# Reading the interface between a minibinder and a glyoxalase-family domain

The surface this binder covers is built mostly from loops, one of which offers exposed backbone, several hydrophobic side chains and an aspartate. It belongs to a bacterial glyoxalase/fosfomycin resistance/dioxygenase domain-containing protein, and the binder is a helical minibinder of 69 residues.

Target sequence: MNPKTAREAEAAEFGRKLRGFGINLIVKDVLASVNFLREVLQMKVHRDNQDFAVVQSGRTYFQLHADHTYHSNPLPSLLPQEGARGAGVELRLYEIDPDECEVRARKLDFVILKKSEDRPHGLRECYILDNDGYCWVPSRTTENKSNNS

Starting design: GREYTREELEAMLEEAKELVRRYGRRSKNYATFLRLLPHIERLIEDGDYEQAASLLEQIIRMGRKAARQ

Predicted complex (target, then binder):
Amino acid sequence: MNPKTAREAEAAEFGRKLRGFGINLIVKDVLASVNFLREVLQMKVHRDNQDFAVVQSGRTYFQLHADHTYHSNPLPSLLPQEGARGAGVELRLYEIDPDECEVRARKLDFVILKKSEDRPHGLRECYILDNDGYCWVPSRTTENKSNNS
Amino acid sequence: GREYTREELEAMLEEAKELVRRYGRRSKNYATFLRLLPHIERLIEDGDYEQAASLLEQIIRMGRKAARQ
């Protein structure tokens, strides 16, 4: 493949380096989504513009892609016109303090579906909806519950 | 963590419904609010008052903010 522009060559080089499991979230407004990820979840954002963003959480990377970049790809047509995207999916984050995320989300008027709470599966977690209704679940381990008597 | 009676929660639910009906389209969360209202009604019926209150407080706060725009 012989890309025609420097952006195409850079994108192809980046794509060839991807390994493992990945997620591309299809979003209505990349910069608004970047704002959520930075302000609520304190993620690091690389190479963001109106078309896409590369986002880092710990050692994991994922991407945002704007609806308008999909042209003939039918996948965005399966998304609700209004309402939450990603129904049936939790975007779980580990080693991220849910109480701090909840405070920041509430300040910015993002919906908290479930407040921060200790769960039987060894995690404290909360459920936060982003701009497109994707559900993010930041969590941390519940340490030493047996020692808090 | 304020404790609410069922009657208080039912009153909050009616206020939330009215705020969403009148002003909800001004909120980025409008579609979510519409989906949550029936769920909240079932939470109250089932006695899950803490979760119902949590969602109602958010809808009312954001709905009142929308009303002032």

All structures and binding effects described here are computed, and none is measured.

At the start, the binder's Lys28 and Asn29, in the loop before helix 2, hydrogen bond to the backbone of target Leu108 and Asp109. Helix 2 touches target Glu82, Val111 and Leu113, while helix 3 follows the target loop from Asp109 to Leu113. Each trial alters the best design so far and is compared with it. Substitutions always refer to the binder and carry forward only where stated.

## Helix 3 and the Asp109 to Leu113 loop

Trial 1, Q58R+R61P, is predicted to bind more weakly. In helix 3, the binder's Gln58 rests against target Ile112 and hydrogen bonds to its backbone. Arg58 bonds to the backbone of target Phe110 instead and brings a positive charge near target Arg106. Pro61 gives up a salt bridge to target Asp109 and may disturb the helix, so either substitution could be responsible.

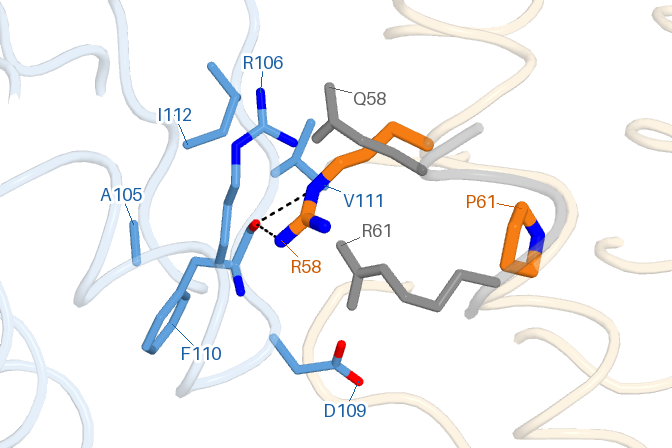
Q58R+R61P near target Arg106, Asp109 and Ile112, with old side chains in gray, new ones in orange and target residues in blue. Throughout, dashed lines are the polar contacts of just the one model drawn; some don't hold up in repeat predictions, and the text doesn't count them.

In trial 2, Q58L alone gives much weaker predicted binding. Leucine is close to glutamine in size, but its side chain cannot hydrogen bond to the target backbone. The model finds no reliable placement for this binder, so its new contacts cannot be read.

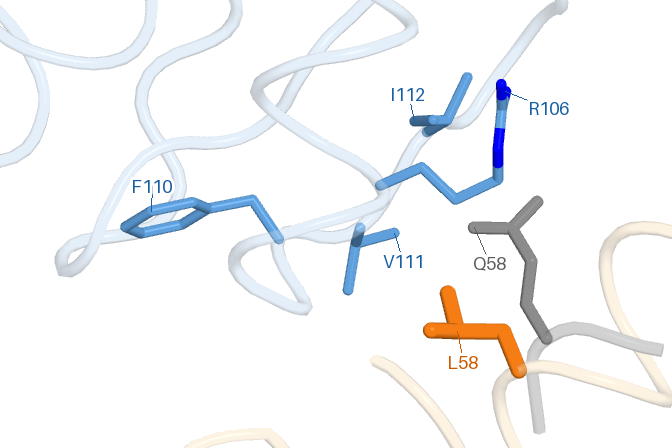
Q58L beside target Phe110, Val111 and Ile112.

With A31Y+Q58F, trial 3 is expected to bind far more weakly. In helix 2, Tyr31 extends alanine's contact with target Glu82 to Gly83. Phe58 lies against target Asp109, Phe110 and Val111 but leaves Ile112. The added aromatic surface apparently fails to replace glutamine's hydrogen bond, though the tyrosine may also carry a cost.

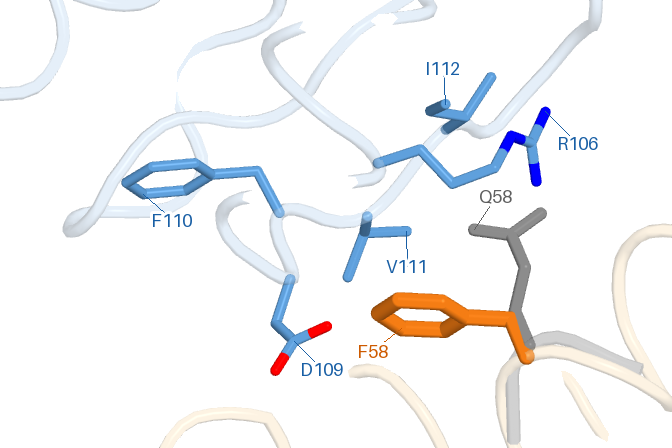
Q58F with target Asp109, Phe110, Val111 and Ile112.

Trial 4 tests L36S+Q58E, and predicted binding is again much weaker. Glu58 keeps both contacts with target Ile112 and adds a salt bridge to target Arg106. In helix 2, however, Ser36 loses leucine's contact with target Leu113 and only grazes Val111. That lost hydrophobic cover could explain the result, but glutamate is not tested alone.

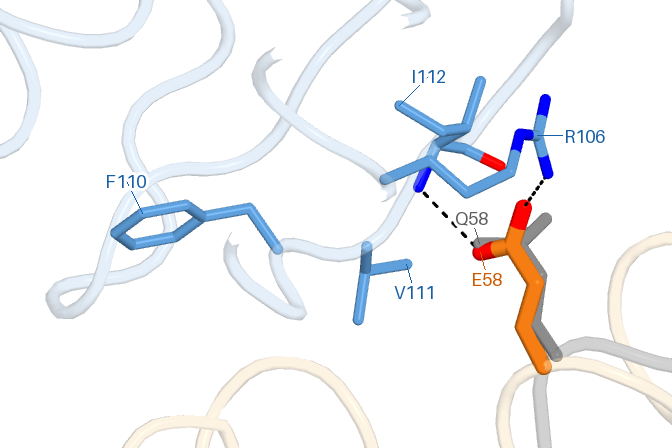
Q58E near target Arg106 and Ile112.

M62H+K65N, in trial 5, is predicted to bind about as tightly as before and is not kept. Further along helix 3, His62 touches target Asp109 as methionine did and adds a hydrogen bond to it, while Asn65 loses lysine's salt bridge to the same residue. The gain may offset the loss, or both may matter little.

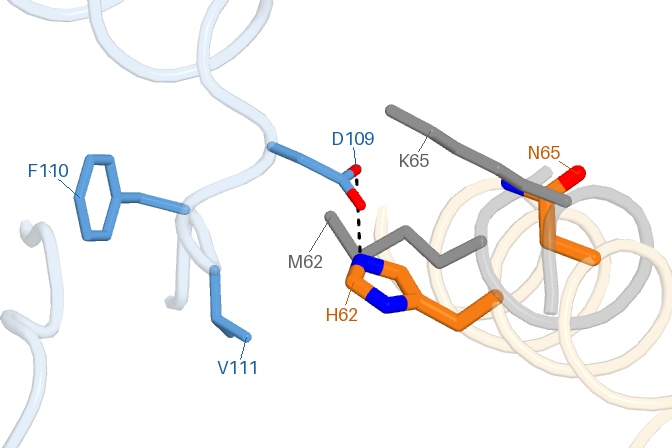
M62H+K65N beside target Asp109.

For trial 6, L36P+Q58N, the prediction is much weaker binding. Pro36 still touches target Leu113, and the shorter amide of Asn58 bonds to the backbone of target Phe110 and Ile112. Yet the binder shifts, and its Lys28 and Asn29 lose contact with target Phe110 and Val111. Proline may distort helix 2, or asparagine's shorter reach may pull the binder out of place.

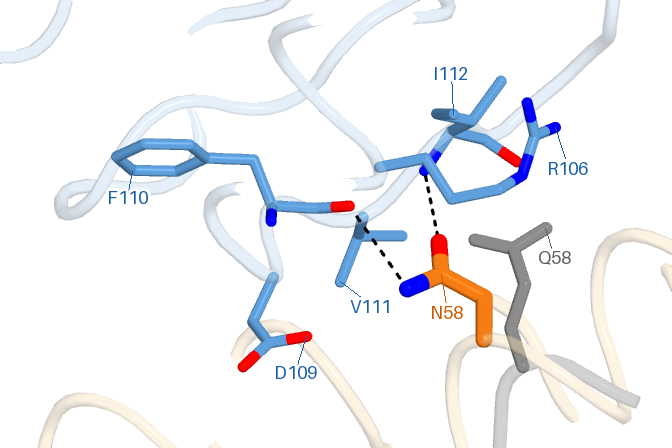
Q58N with target Phe110 and Ile112.

Trial 7 makes the single substitution Q58G and is predicted to bind more weakly. Glycine has no lasting contact with the target and is also a poor helix former. The penalty is smaller than with leucine, which suggests that an ill-suited side chain here can cost more than an absent one.

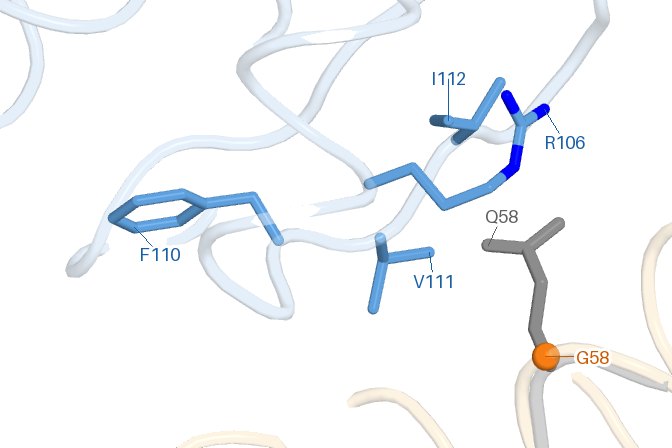
Q58G opposite target Val111 and Ile112.

Q58W+K65F leaves trial 8 with far weaker predicted binding. Bulky aromatics replace the binder's polar partners for the backbone of target Ile112 and the carboxylate of target Asp109. No dependable arrangement of the complex emerges, so the effects cannot be separated.

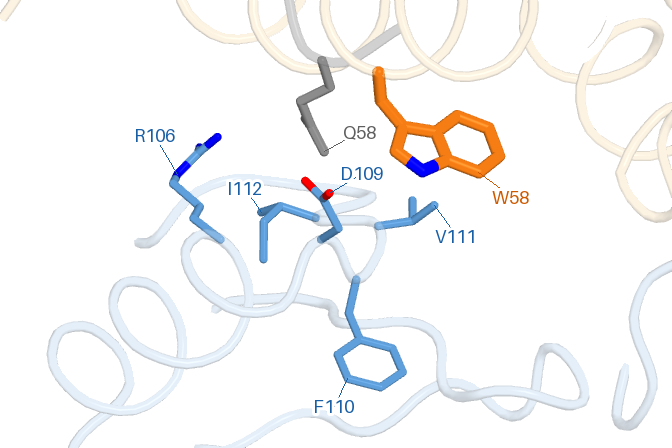
Q58W among target Arg106, Phe110 and Ile112.

## Helices 2 and 3, from Ala84 to Ile112

Trial 9, R35M, is predicted to bind much more tightly and becomes the best design so far. In helix 2, Arg35 has no persistent target contact, whereas Met35 settles against target Ala84. The binder's Ala31, Leu34 and Met62 also gain contacts with target Gly83, Glu82 and Val111 respectively, although its Gln51 loses a hydrogen bond to the backbone of target Leu113. A nonpolar side chain probably suits alanine's methyl group better than a charged one that prefers water.

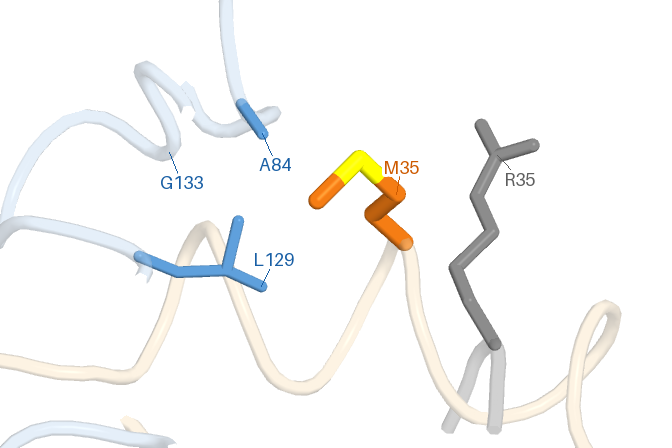
R35M near target Ala84, Leu129 and Gly133.

On this new background, Q58R in trial 10 is expected to bind far more weakly. Arg58 preserves both contacts with target Ile112 but sits near the like charge of target Arg106. Repulsion plausibly contributes, and the backbone hydrogen bond alone is evidently not enough.

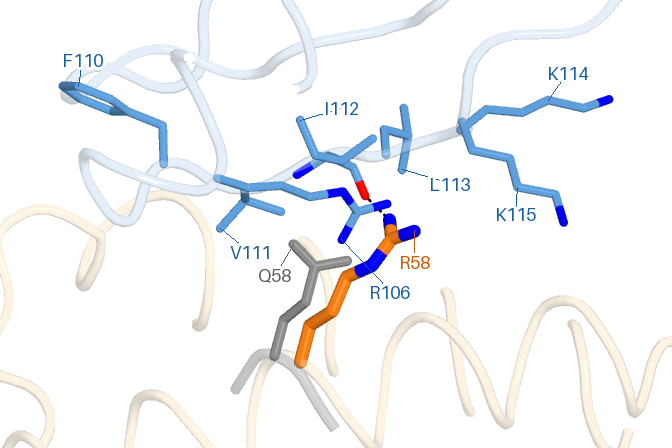
Q58R near target Arg106 and Ile112.

Weaker binding is predicted for trial 11, N29T+M62Q. Thr29 touches target Phe110 but loses asparagine's hydrogen bond to the Asp109 backbone and its contact with Val111. Gln62 gains a bond to that backbone while losing methionine's contacts with target Phe110 and Val111. Both substitutions withdraw from Val111, a possible cause of the decline.

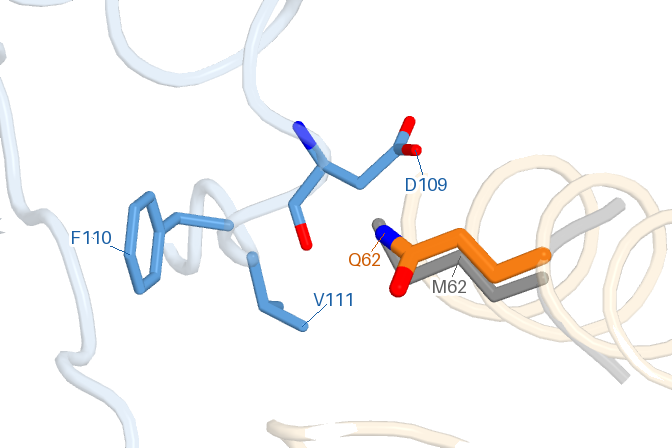
M62Q beside target Asp109, Phe110 and Val111.

Trial 12, M35V, leaves predicted binding essentially unchanged, so methionine stays. Valine touches target Ala84 too. This suggests that the position needs nonpolar character, or simply the absence of arginine, more than methionine's length.

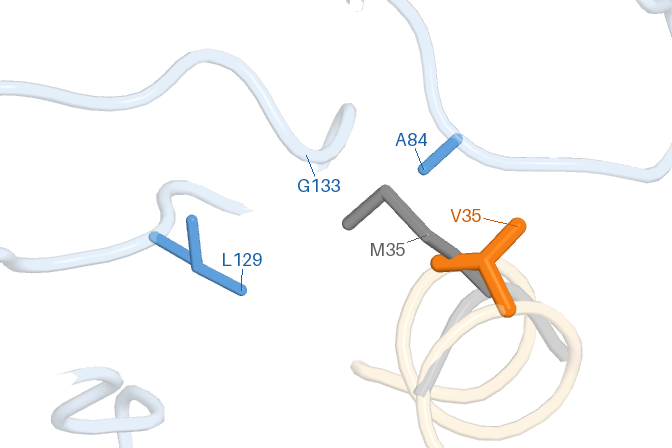
M35V near target Ala84 and Leu129.

## Around Asp109 and Val111

In trial 13, Q58Y+M62R is predicted to bind much more weakly. Tyr58 leaves target Ile112 to lie along Asp109, Phe110 and Val111, bonding to the Asp109 backbone. Arg62 trades methionine's nonpolar contacts for a salt bridge to target Asp109. Meanwhile the binder's Lys28 and Asn29 both lose their hydrogen bonds to the target backbone, perhaps because the larger newcomers crowd them out.

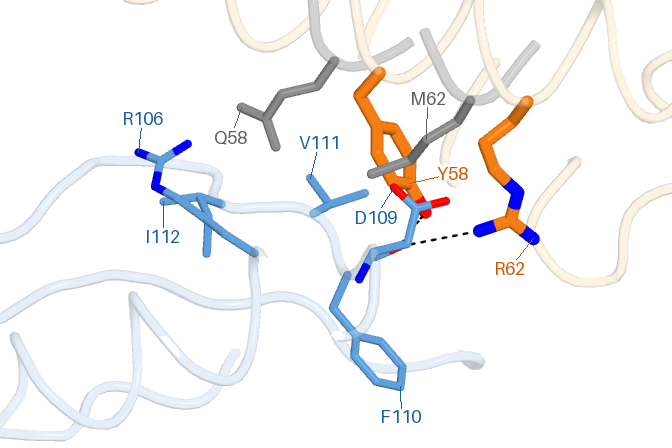
Q58Y+M62R with target Asp109, Phe110, Val111 and Ile112.

The pair R25Y+N29W, trial 14, is expected to bind more weakly. In helix 1, Tyr25 forfeits the salt bridge that Arg25 now makes with target Glu82. Trp29 keeps a bond to the backbone of target Asp109 and spreads over Phe110, Val111 and Leu129, but the binder's neighboring Lys28 loses its hold on target Leu108 and Phe110. These losses seem to outweigh the wider coverage.

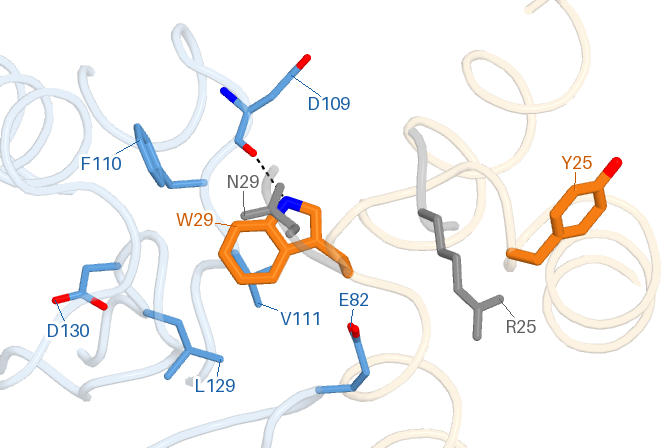
R25Y+N29W near target Glu82, Asp109, Val111 and Leu129.

Trial 15 combines A31L+Q58I, with far weaker binding predicted. Leu31 keeps alanine's contact with target Gly83 and reaches the target's own Lys28. Ile58 only brushes target Val111 and Ile112 and cannot form glutamine's hydrogen bond. The result resembles that of Q58L, so isoleucine is the likelier cause, though this is not isolated.

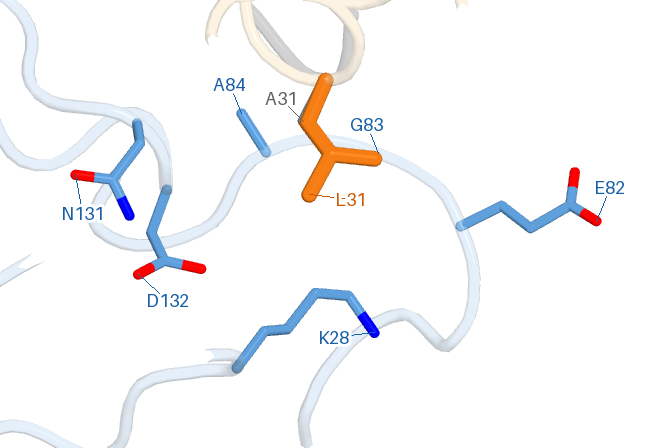
A31L near target Lys28, Gly83 and Ala84.

T32V+M62L, in trial 16, is predicted to bind more tightly and becomes the best design so far. In helix 2, Val32 keeps threonine's contacts with target Val111 and Leu129 but loses a hydrogen bond to the Asp130 backbone. Leu62 retains only methionine's contact with target Asp109, which the binder's Lys28 now also touches. Replacing a hydroxyl with a methyl may suit valine's hydrophobic neighbors, but the contacts do not clearly explain the gain, and neither substitution can take sole credit.

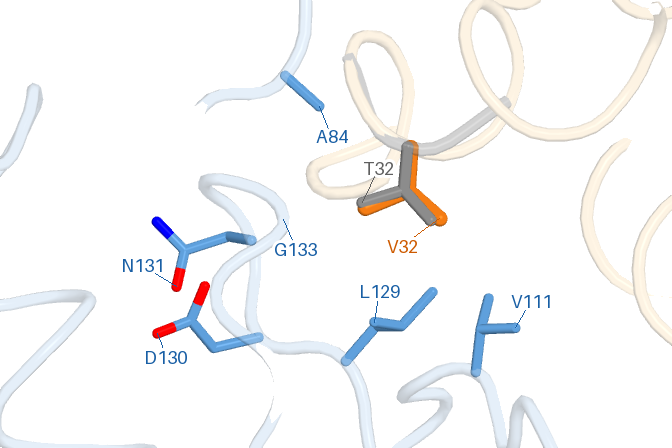
T32V among target Val111, Leu129 and Asp130.

## Helix 3 and the loop before helix 2

For Q58Y+K65N, trial 17 predicts much weaker binding. Tyr58 again leaves target Ile112, this time touching Phe110 and Val111 and bonding to the Phe110 backbone. Asn65 loses the salt bridge and scarcely reaches target Asp109. Since K65N is tolerated alongside His62 in trial 5, suspicion falls mainly on tyrosine, although the backgrounds differ.

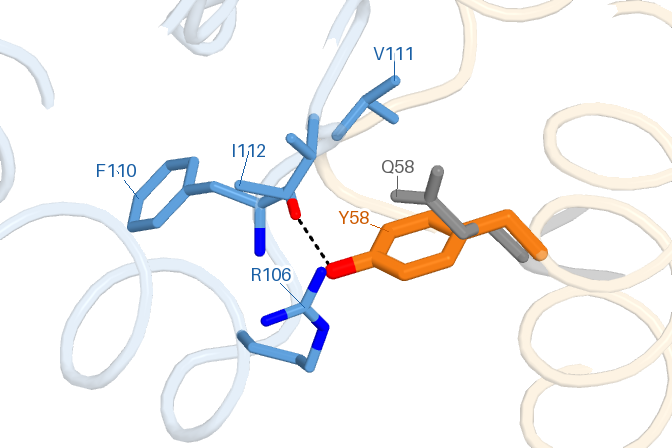
Q58Y beside target Phe110, Val111 and Ile112.

Trial 18, N29I+L55W, is expected to bind far more weakly. Ile29 loses asparagine's contacts with target Asp109 and Val111. In helix 3, Trp55 stays against target Leu113 and adds a bond to its backbone, but the binder's Ala31 and Leu36 lose touch with target Ala84 and Leu129. The lost loop contacts, tryptophan's bulk or both may unseat helix 2.

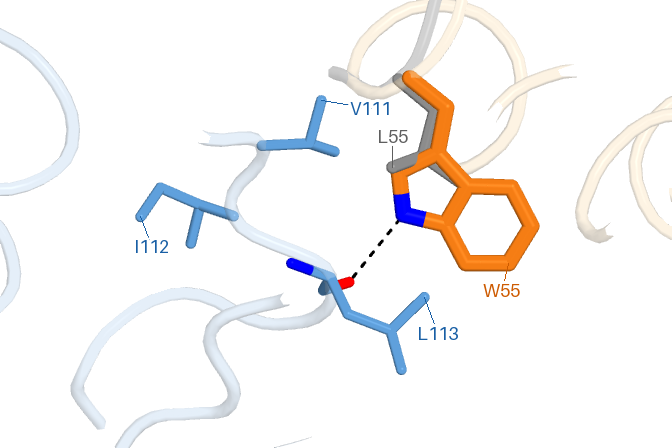
L55W beside target Val111, Ile112 and Leu113.

## What this target wants from a binder

The best design overall carries T32V+R35M+M62L, from trials 9 and 16. Its interface is modelled with confidence, and it is predicted to bind much more tightly than the starting design.

Final design: GREYTREELEAMLEEAKELVRRYGRRSKNYAVFLMLLPHIERLIEDGDYEQAASLLEQIIRLGRKAARQ

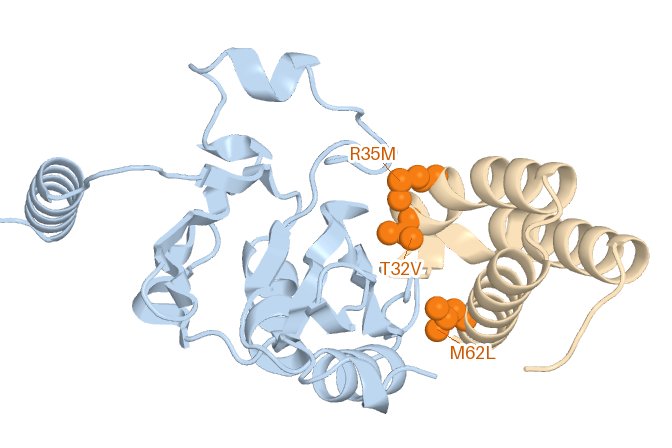
The final complex, with the target in pale blue, the binder in pale orange and the side chains that differ from the start as orange spheres.

The predictions favor a nonpolar face on helix 2. The clearest gain comes at binder position 35, where methionine or valine meets target Ala84. The binder's Val32 and Leu36 cover target Val111 and Leu129, and its Leu55 covers Leu113. Val32 and Leu62 are supported only as a pair.

They also favor keeping the polar contacts with the target backbone. Glutamine at binder position 58, bonded to target Ile112, is preferred over every alternative tried, although many come with a second substitution. The binder's Lys28 and Asn29 hold the backbone of target Leu108 and Asp109, and every trial that replaces Asn29 is predicted to bind more weakly. Salt bridges run from the binder's Arg61 and Lys65 to target Asp109 and from its Glu50 to target Lys115, though Lys65 appears replaceable alongside His62.

The predictions argue against arginine at binder position 35, against hydrophobic, aromatic or positively charged side chains at 58 and, less certainly, against proline in the contacting helices. A new hydrogen bond or a wider contact is unlikely to help if it displaces the contacts already in place.